# Reading a nanobody interface on a UPF0434 protein

The surface this nanobody covers has two parts, both largely hydrophobic: a short helix near the target's N-terminus, and a loop whose backbone is available for hydrogen bonding. The target is UPF0434 protein CMQ85_03870 from a Gammaproteobacteria bacterium, or possibly one domain of it.

Target sequence: MNKNLLNMLVCPVTKSKLYYNKVSNELISLPARLAFKIKDDIPVMLESEARQIDHDEYEKFKELFLK

Starting nanobody: QVQLQESGGGSVQAGGSLKLSCAASGRTSGLAVMGWFRQAPGQDREFVATINWVGGTDYADSVKGRFTISRDNAKNTGYLQMNSLKPEDTAVYYCAALVLDSRRGYRTSAYWGQGTQVTVSS

Computed backbone of the complex, before any changes:
Amino acid sequence: MNKNLLNMLVCPVTKSKLYYNKVSNELISLPARLAFKIKDDIPVMLESEARQIDHDEYEKFKELFLK
Amino acid sequence: QVQLQESGGGSVQAGGSLKLSCAASGRTSGLAVMGWFRQAPGQDREFVATINWVGGTDYADSVKGRFTISRDNAKNTGYLQMNSLKPEDTAVYYCAALVLDSRRGYRTSAYWGQGTQVTVSS
Repeated sequence: MNKNLLNMLVCPVTKSKLYYNKVSNELISLPARLAFKIKDDIPVMLESEARQIDHDEYEKFKELFLK
Repeated sequence: QVQLQESGGGSVQAGGSLKLSCAASGRTSGLAVMGWFRQAPGQDREFVATINWVGGTDYADSVKGRFTISRDNAKNTGYLQMNSLKPEDTAVYYCAALVLDSRRGYRTSAYWGQGTQVTVSS
């Protein structure tokens, strides 16, 4: 999947920008505190299958993606 | 499934302008991202511009200030306005799209058009 296209996906919950986390291979929604899985190079943009991000991980992502 | 058809390509003198169109047809609900890429002979395909459903845009540095991407969501059509064209803009231009399909568990599918030639002469 082309990175320039993937980087433009928005969160299906908040319609906000998503951030790609290379370590976990996930698309991160900071306002929703959700991580969407990329399975076999295919993003799965379903809220009910998204991983919830706890406070410590959320603060880490803020530092990583929002400077 | 989605089909993408480009139009508006052609030949122009350096400094001129062209506007490309990309019409999406088929199952176009969930058309989340549209983009333009280009490939010159002997080169890798390169990113030109993208636009998402909420109007956010991104551009390659080589085209910033000269090219403008837009979309008409009612018509499922994307556009690339190309101004101040240079010979190095000569390439086949490809439309691309990402579609979120609710019937397939919101899996994201990518689609590509067949391309339209843009030629810029000195």

Residues are numbered sequentially along each chain, without an antibody numbering scheme. All structures and changes in binding described here are computed predictions, not measurements.

At the start, binder V33, F37, F47, T50, N52, A96 and L98 gather around the target's M1 to L9 segment. CDR3 residues 106 to 108 run along the target's I42 to L46 loop. Each trial mutates the best design so far, called the template, and is compared with it.

## Trial 1

What happens with V54W in CDR2 and Y106I in CDR3? V54 only grazes target V10, while Y106 packs against target M45 and L46 and shares a backbone hydrogen bond with M45.

The pair is predicted to weaken binding greatly. No reliable pose emerges, so contacts cannot show which mutation is responsible.

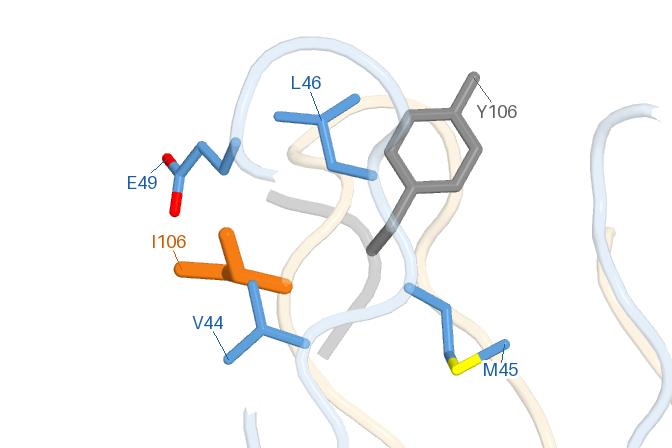
Y106I beside target V44, M45, L46 and E49, with the old side chain gray, the new one orange and target residues blue. Here and below, any dashes link polar atoms that lie close in one sampled model; the text counts only contacts that most of the models share.

## Trial 2

How does the template take V33T with Y106N? V33, in CDR1, rests on target L5, M8 and L9, and Y106 lies against the target loop.

Predicted binding falls sharply, again without a trustworthy pose. Threonine may be too polar for the hydrophobic surroundings of V33, but the two mutations cannot be separated.

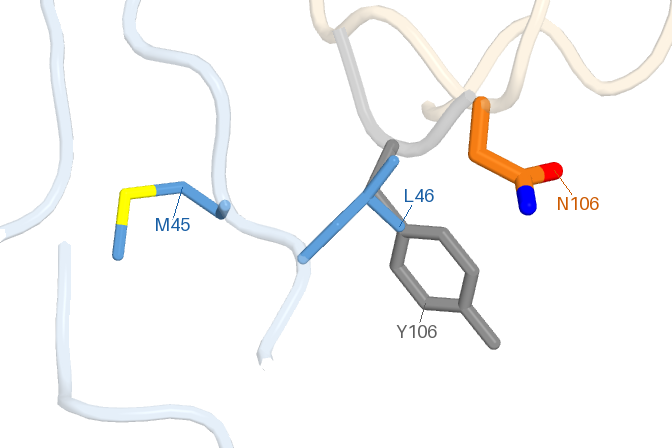
Y106N beside target M45 and L46.

## Trial 3

What do R107N and A110M do in CDR3? R107 packs against target I42, and A110 against target M1.

They are predicted to weaken binding. M110 reaches target M1, N2 and L5, but N107 only brushes I42 and P43, and binder F37, T50 and A96 each lose a helix contact. The local gain apparently fails to cover these losses.

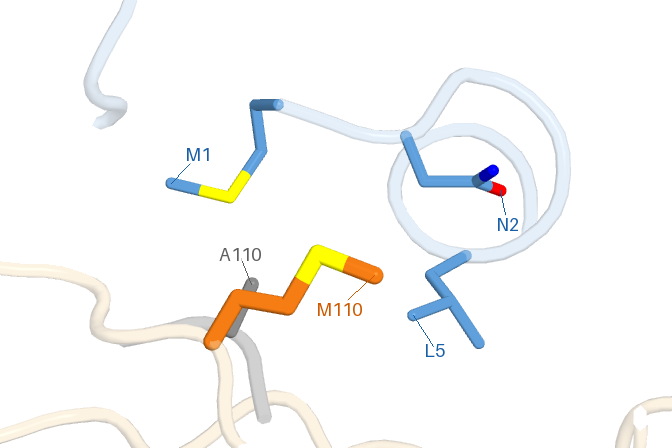
A110M beside target M1, N2 and L5.

## Trial 4

What follows from D58I, L100M and R107W? D58, in CDR2, skims target M8, while L100 contacts target M45 and R107 contacts target I42.

This combination is predicted to weaken binding severely. Its placement is too uncertain for contacts to explain why, and the starting design remains the template.

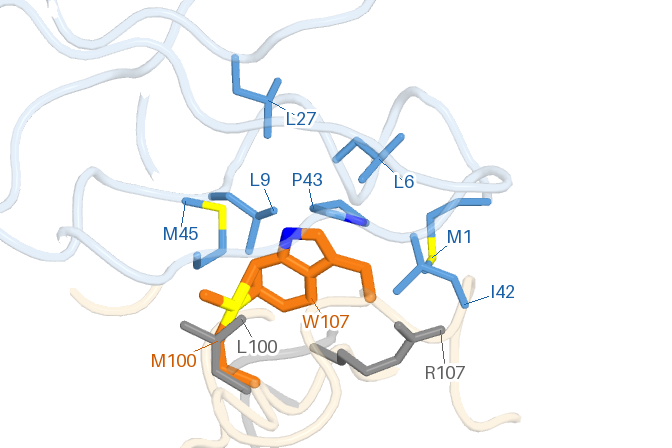
R107W and L100M, laid onto the earlier design's pose, near target M1, L9, I42, P43 and M45.

## Trial 5

How does Y106N fare alongside A110E? Y106 lies on target M45 and L46, and A110 touches only target M1.

The pair is predicted to strengthen binding, and both mutations enter the template. N106 keeps the packing and backbone pairing and adds a hydrogen bond to the backbone of target M45. E110 packs on target M1 and L5 and hydrogen bonds to the N2 backbone, although binder L98 loses target L6.

Both polar side chains seem to find partners in the target's main chain. Y106N also appeared in trial 2, so its effect evidently depends on its company, which casts suspicion on V33T.

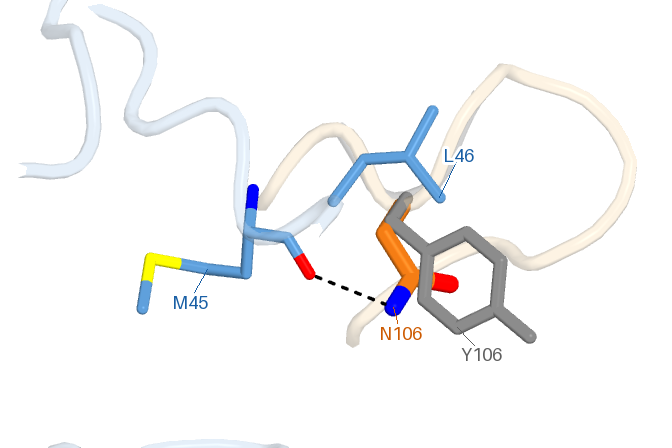
Y106N next to target M45 and L46.

## Trial 6

What comes of L98Y with T108S, both in CDR3? L98 sits against target M1, L5 and L9. T108 packs on target M1 and P43 and makes two hydrogen bonds to the P43 backbone.

A large weakening of binding is predicted, with no dependable pose. Tyrosine may be too bulky for the space leucine fills, though the serine could also contribute.

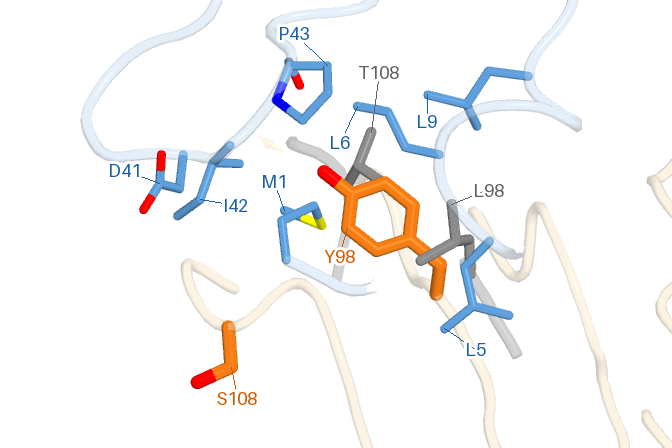
L98Y and T108S among target M1, L5, L9 and P43.

## Trial 7

What is the effect of N106L and R107T? N106 hydrogen bonds twice with target M45, and R107 leans on target I42.

These mutations are predicted to weaken binding greatly, and the binder shifts. L106 now meets target Y20, T107 has no stable partner, and binder T108 loses its bonds to target P43. Binder R27 gains a salt bridge with target D41, and binder W53 reaches target L9 and P43, but these apparently cannot replace the loop pairing.

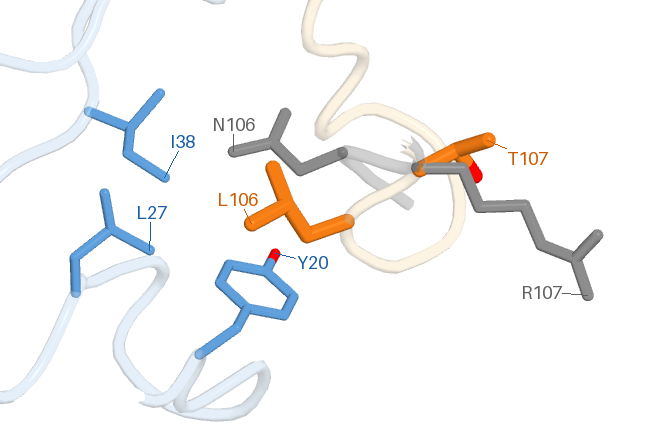
N106L and R107T, with the old binder laid onto the new pose, near target Y20, L27 and I38.

## Trial 8

How do V54G and T108Y play out? In the current template V54 contacts target K15, while T108 is hydrogen bonded to target P43.

Binding is predicted to be much weaker. G54 makes no lasting contact. Y108 packs on target L9, P43 and M45 but loses both hydrogen bonds, and binder L100 leaves M45. The ring may hold the two backbones apart.

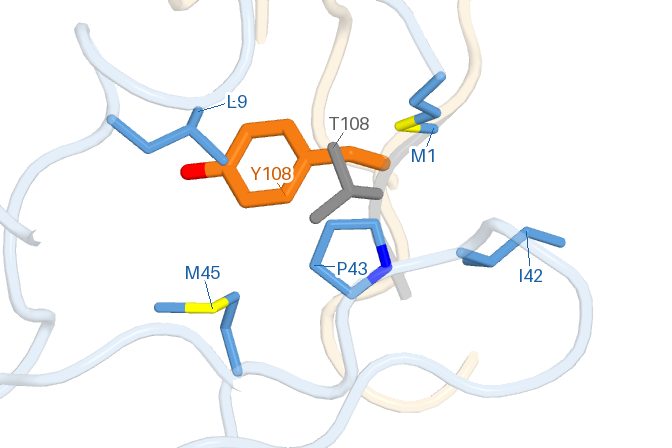
T108Y beside target M1, L9, P43 and M45.

## Trial 9

What about G56P with T108A? G56, in CDR2, lies at the edge of target M8. T108 touches target M1 and bonds to P43 through both backbone and side chain.

Together they are predicted to strengthen binding, and both are carried forward. P56 still only grazes target M8. A108 keeps the backbone bond and packing with target P43, while giving up the second bond and M1.

The contacts do not explain the gain. Proline might stiffen CDR2, or alanine might fit more easily, but the threonine hydroxyl appears dispensable.

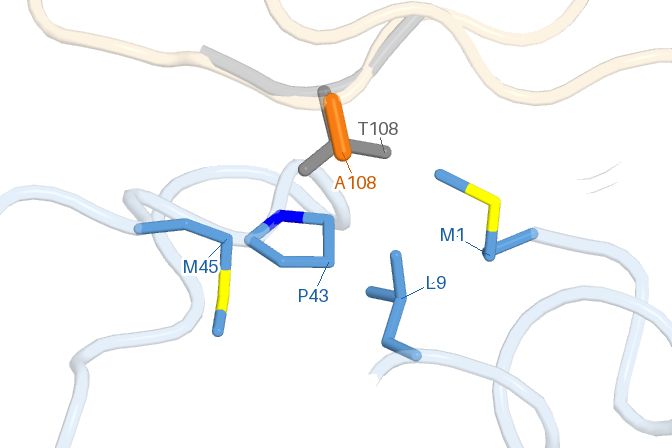
T108A beside target M1, L9, P43 and M45.

## Trial 10

Where do W53I and A108V take the design? W53, in CDR2, packs on target V10 and K15, and A108 pairs with target P43.

The prediction is weaker binding. I53 has no steady contact, while V108 keeps the backbone bond and adds target M1. Either the lost tryptophan packing or the branched side chain at 108 could be the cost.

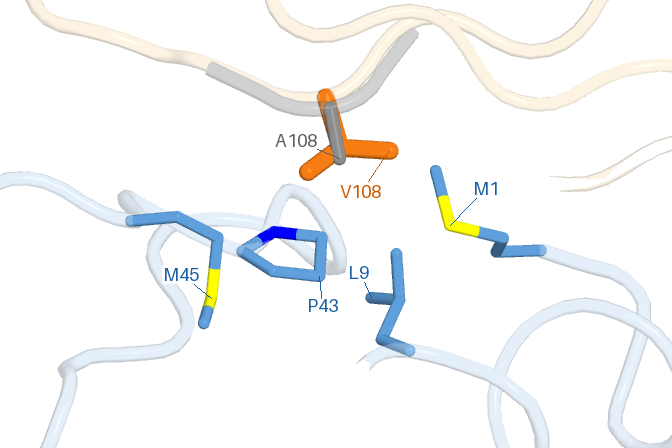
A108V beside target M1, L9, P43 and M45.

## Trial 11

What results from P56K, L98A and A108I? P56 skims target M8, L98 covers target M1, L5 and L9, and A108 sits at target P43.

The trio is predicted to weaken binding greatly. K56 packs on target M8 but approaches the like charge of K17, and A98 retains only M1. I108 touches target M1, L9, P43 and M45, yet binder V33, F37 and L100 each lose a contact. Moving bulk from 98 to 108 may unsettle the hydrophobic center.

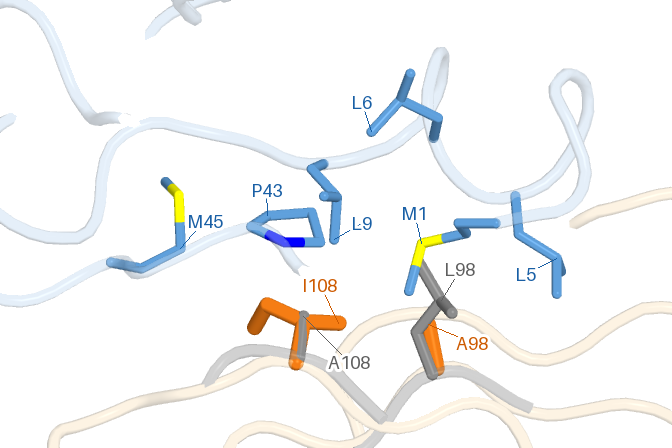
A108I and L98A among target M1, L5, L9, P43 and M45.

## Trial 12

How does the interface respond to I51V, N52W and N106I? In CDR2, I51 brushes target M8, and N52 packs on M8 and hydrogen bonds to its backbone. N106 bonds to target M45.

Predicted binding weakens, and the binder adopts a different pose. V51 has no steady contact, W52 lands on target L9, L18, P43 and M45, and I106 meets Y20. Removing both asparagines probably releases bonds that fix the binder's orientation.

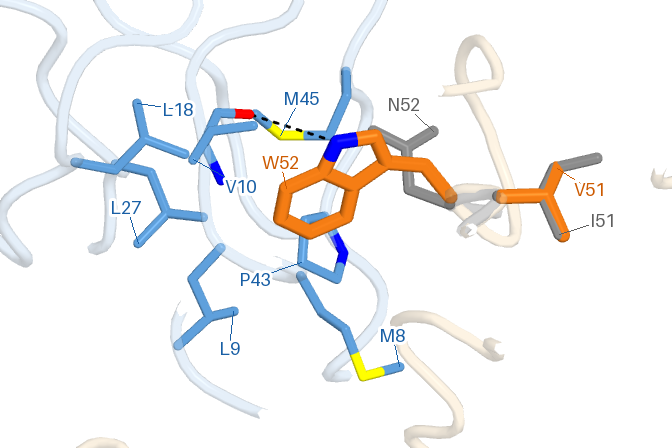
N52W and I51V, with the old binder laid onto the new pose, near target M8, L9, L18, P43 and M45.

## Trial 13

What do D58L and L100Y bring? D58 barely reaches target M8, and L100 rests on target M45.

They are predicted to weaken binding. L58 grazes target N7, while Y100 spreads over target L9, V10, P12 and M45 and bonds to the V10 backbone. The pose slides, however, and binder V33 trades target L5 and L9 for V10. The ring's contacts may come at the expense of the original fit on the helix.

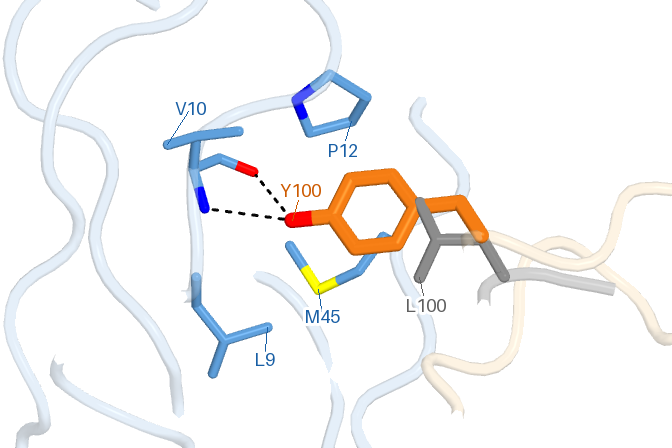
L100Y beside target L9, V10, P12 and M45.

## Trial 14

What happens when N106D and E110D are combined? N106 makes two bonds to target M45, and E110 touches target M1 and L5 and bonds to the N2 backbone.

Binding is predicted to weaken sharply. D106 keeps its packing and backbone pairing but loses the extra bond, likely because aspartate lacks asparagine's amide donor. The shorter D110 reaches only target M1. Even chemically modest swaps can remove specific hydrogen bonds.

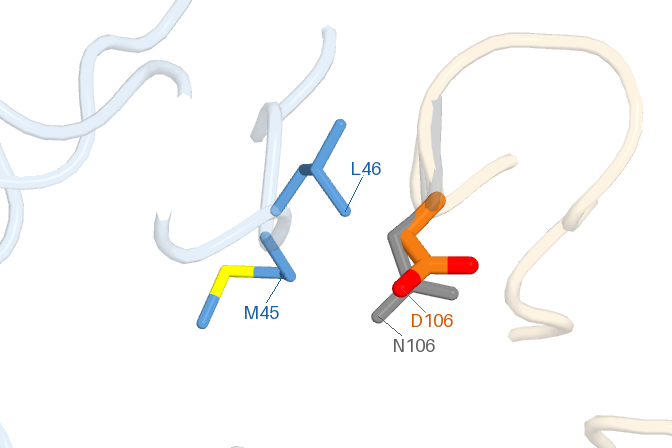
N106D beside target M45 and L46.

## Trial 15

How do L98V, L100I and E110T compare with the template? L98 contacts target M1, L5 and L9, L100 contacts M45, and E110 holds the target's first few residues.

Predicted binding is essentially unchanged, and the template stays. V98 keeps target M1 and L5, I100 keeps M45, and T110 only grazes M1 and L5. Binder V33, F37 and N52 also lose some packing, so the contacts do not explain the tie. It hints that the bond from E110 is optional, and that N106D may have been the costlier mutation in trial 14.

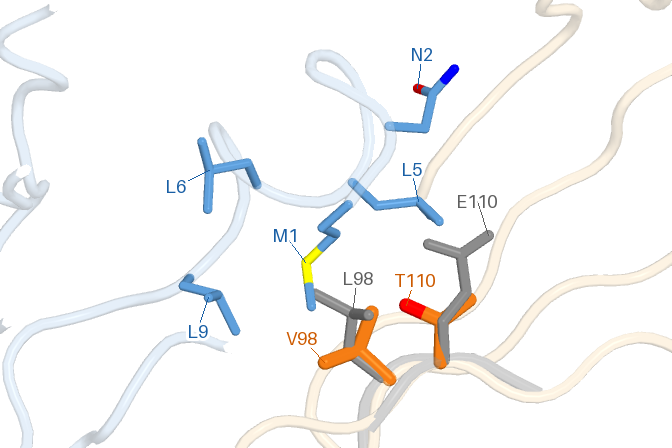
L98V and E110T among target M1, N2, L5, L6 and L9.

## Trial 16

What is the outcome of W53I, P56S and S109Y? W53 packs on target V10 and K15, P56 skims target M8, and S109 in CDR3 has no steady contact.

The set is predicted to strengthen binding and becomes the template. I53 only brushes target V10 and S56 still grazes M8, but Y109 now packs against I42. A ring covering this hydrophobic side chain is a plausible source of the gain, although no variant isolates it. W53I is tolerated here, which points toward A108V as the possible cost in trial 10.

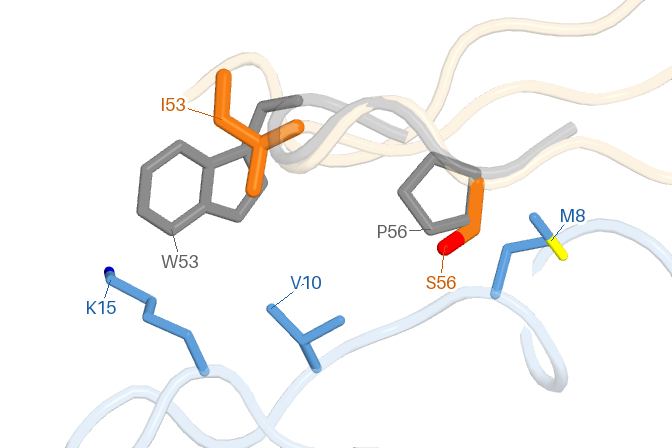
W53I and P56S near target M8, V10 and K15.

## Trial 17

What do G35E, N52L and I53F change? G35, in CDR1, lies just beside target L5, N52 bonds to the backbone of target M8, and I53 grazes target V10.

They are predicted to weaken binding greatly, and the binder settles elsewhere. E35 forms a salt bridge with target K62 but sits near the like charge of E59. L52 packs on target A32 and R33, and F53 finds no steady partner. A charge beside target L5 and the lost bond to M8 could each disfavor the original site.

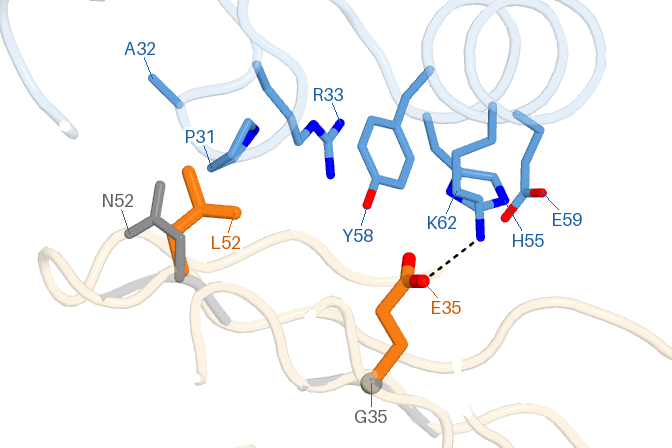
N52L and G35E, with the old binder laid onto the new pose, near target A32, R33, E59 and K62.

## What the target favors

The best design is the template from trial 16, carrying W53I, G56S, Y106N, T108A, S109Y and A110E. It is predicted to bind far more strongly than the start, with a confidently modelled interface.

Final nanobody: QVQLQESGGGSVQAGGSLKLSCAASGRTSGLAVMGWFRQAPGQDREFVATINIVGSTDYADSVKGRFTISRDNAKNTGYLQMNSLKPEDTAVYYCAALVLDSRRGNRAYEYWGQGTQVTVSS

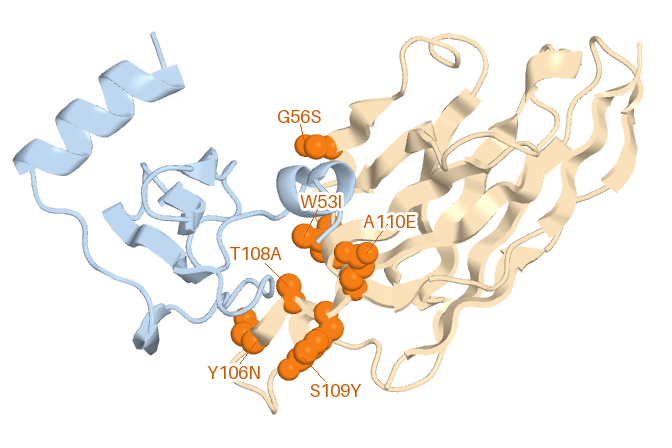
The final complex, with the target pale blue, the binder pale orange and side chains that differ from the start as orange spheres.

Around the target helix, the predictions favor a hydrophobic cradle of binder V33, F37, F47, A96 and a medium aliphatic residue at 98, with N52 bonding to the backbone of target M8. E110 suits the target's N-terminal end, though it appears replaceable.

Along the target loop, they favor backbone pairing from binder 106 to target M45 and from binder 108 to target P43. The preferred side chains are asparagine at 106, alanine at 108, leucine or isoleucine at 100, and R107 and Y109 against target I42.

They disfavor variants with bulk at 108, rings at 98 or 100, polar or charged replacements at 33 or 35, or hydrophobic substitutes for the two asparagines. Every mutation was tried in combination, so these preferences remain inferences. Across the trials, extra contacts do not improve predicted binding when they displace the helix packing or the loop's backbone bonds.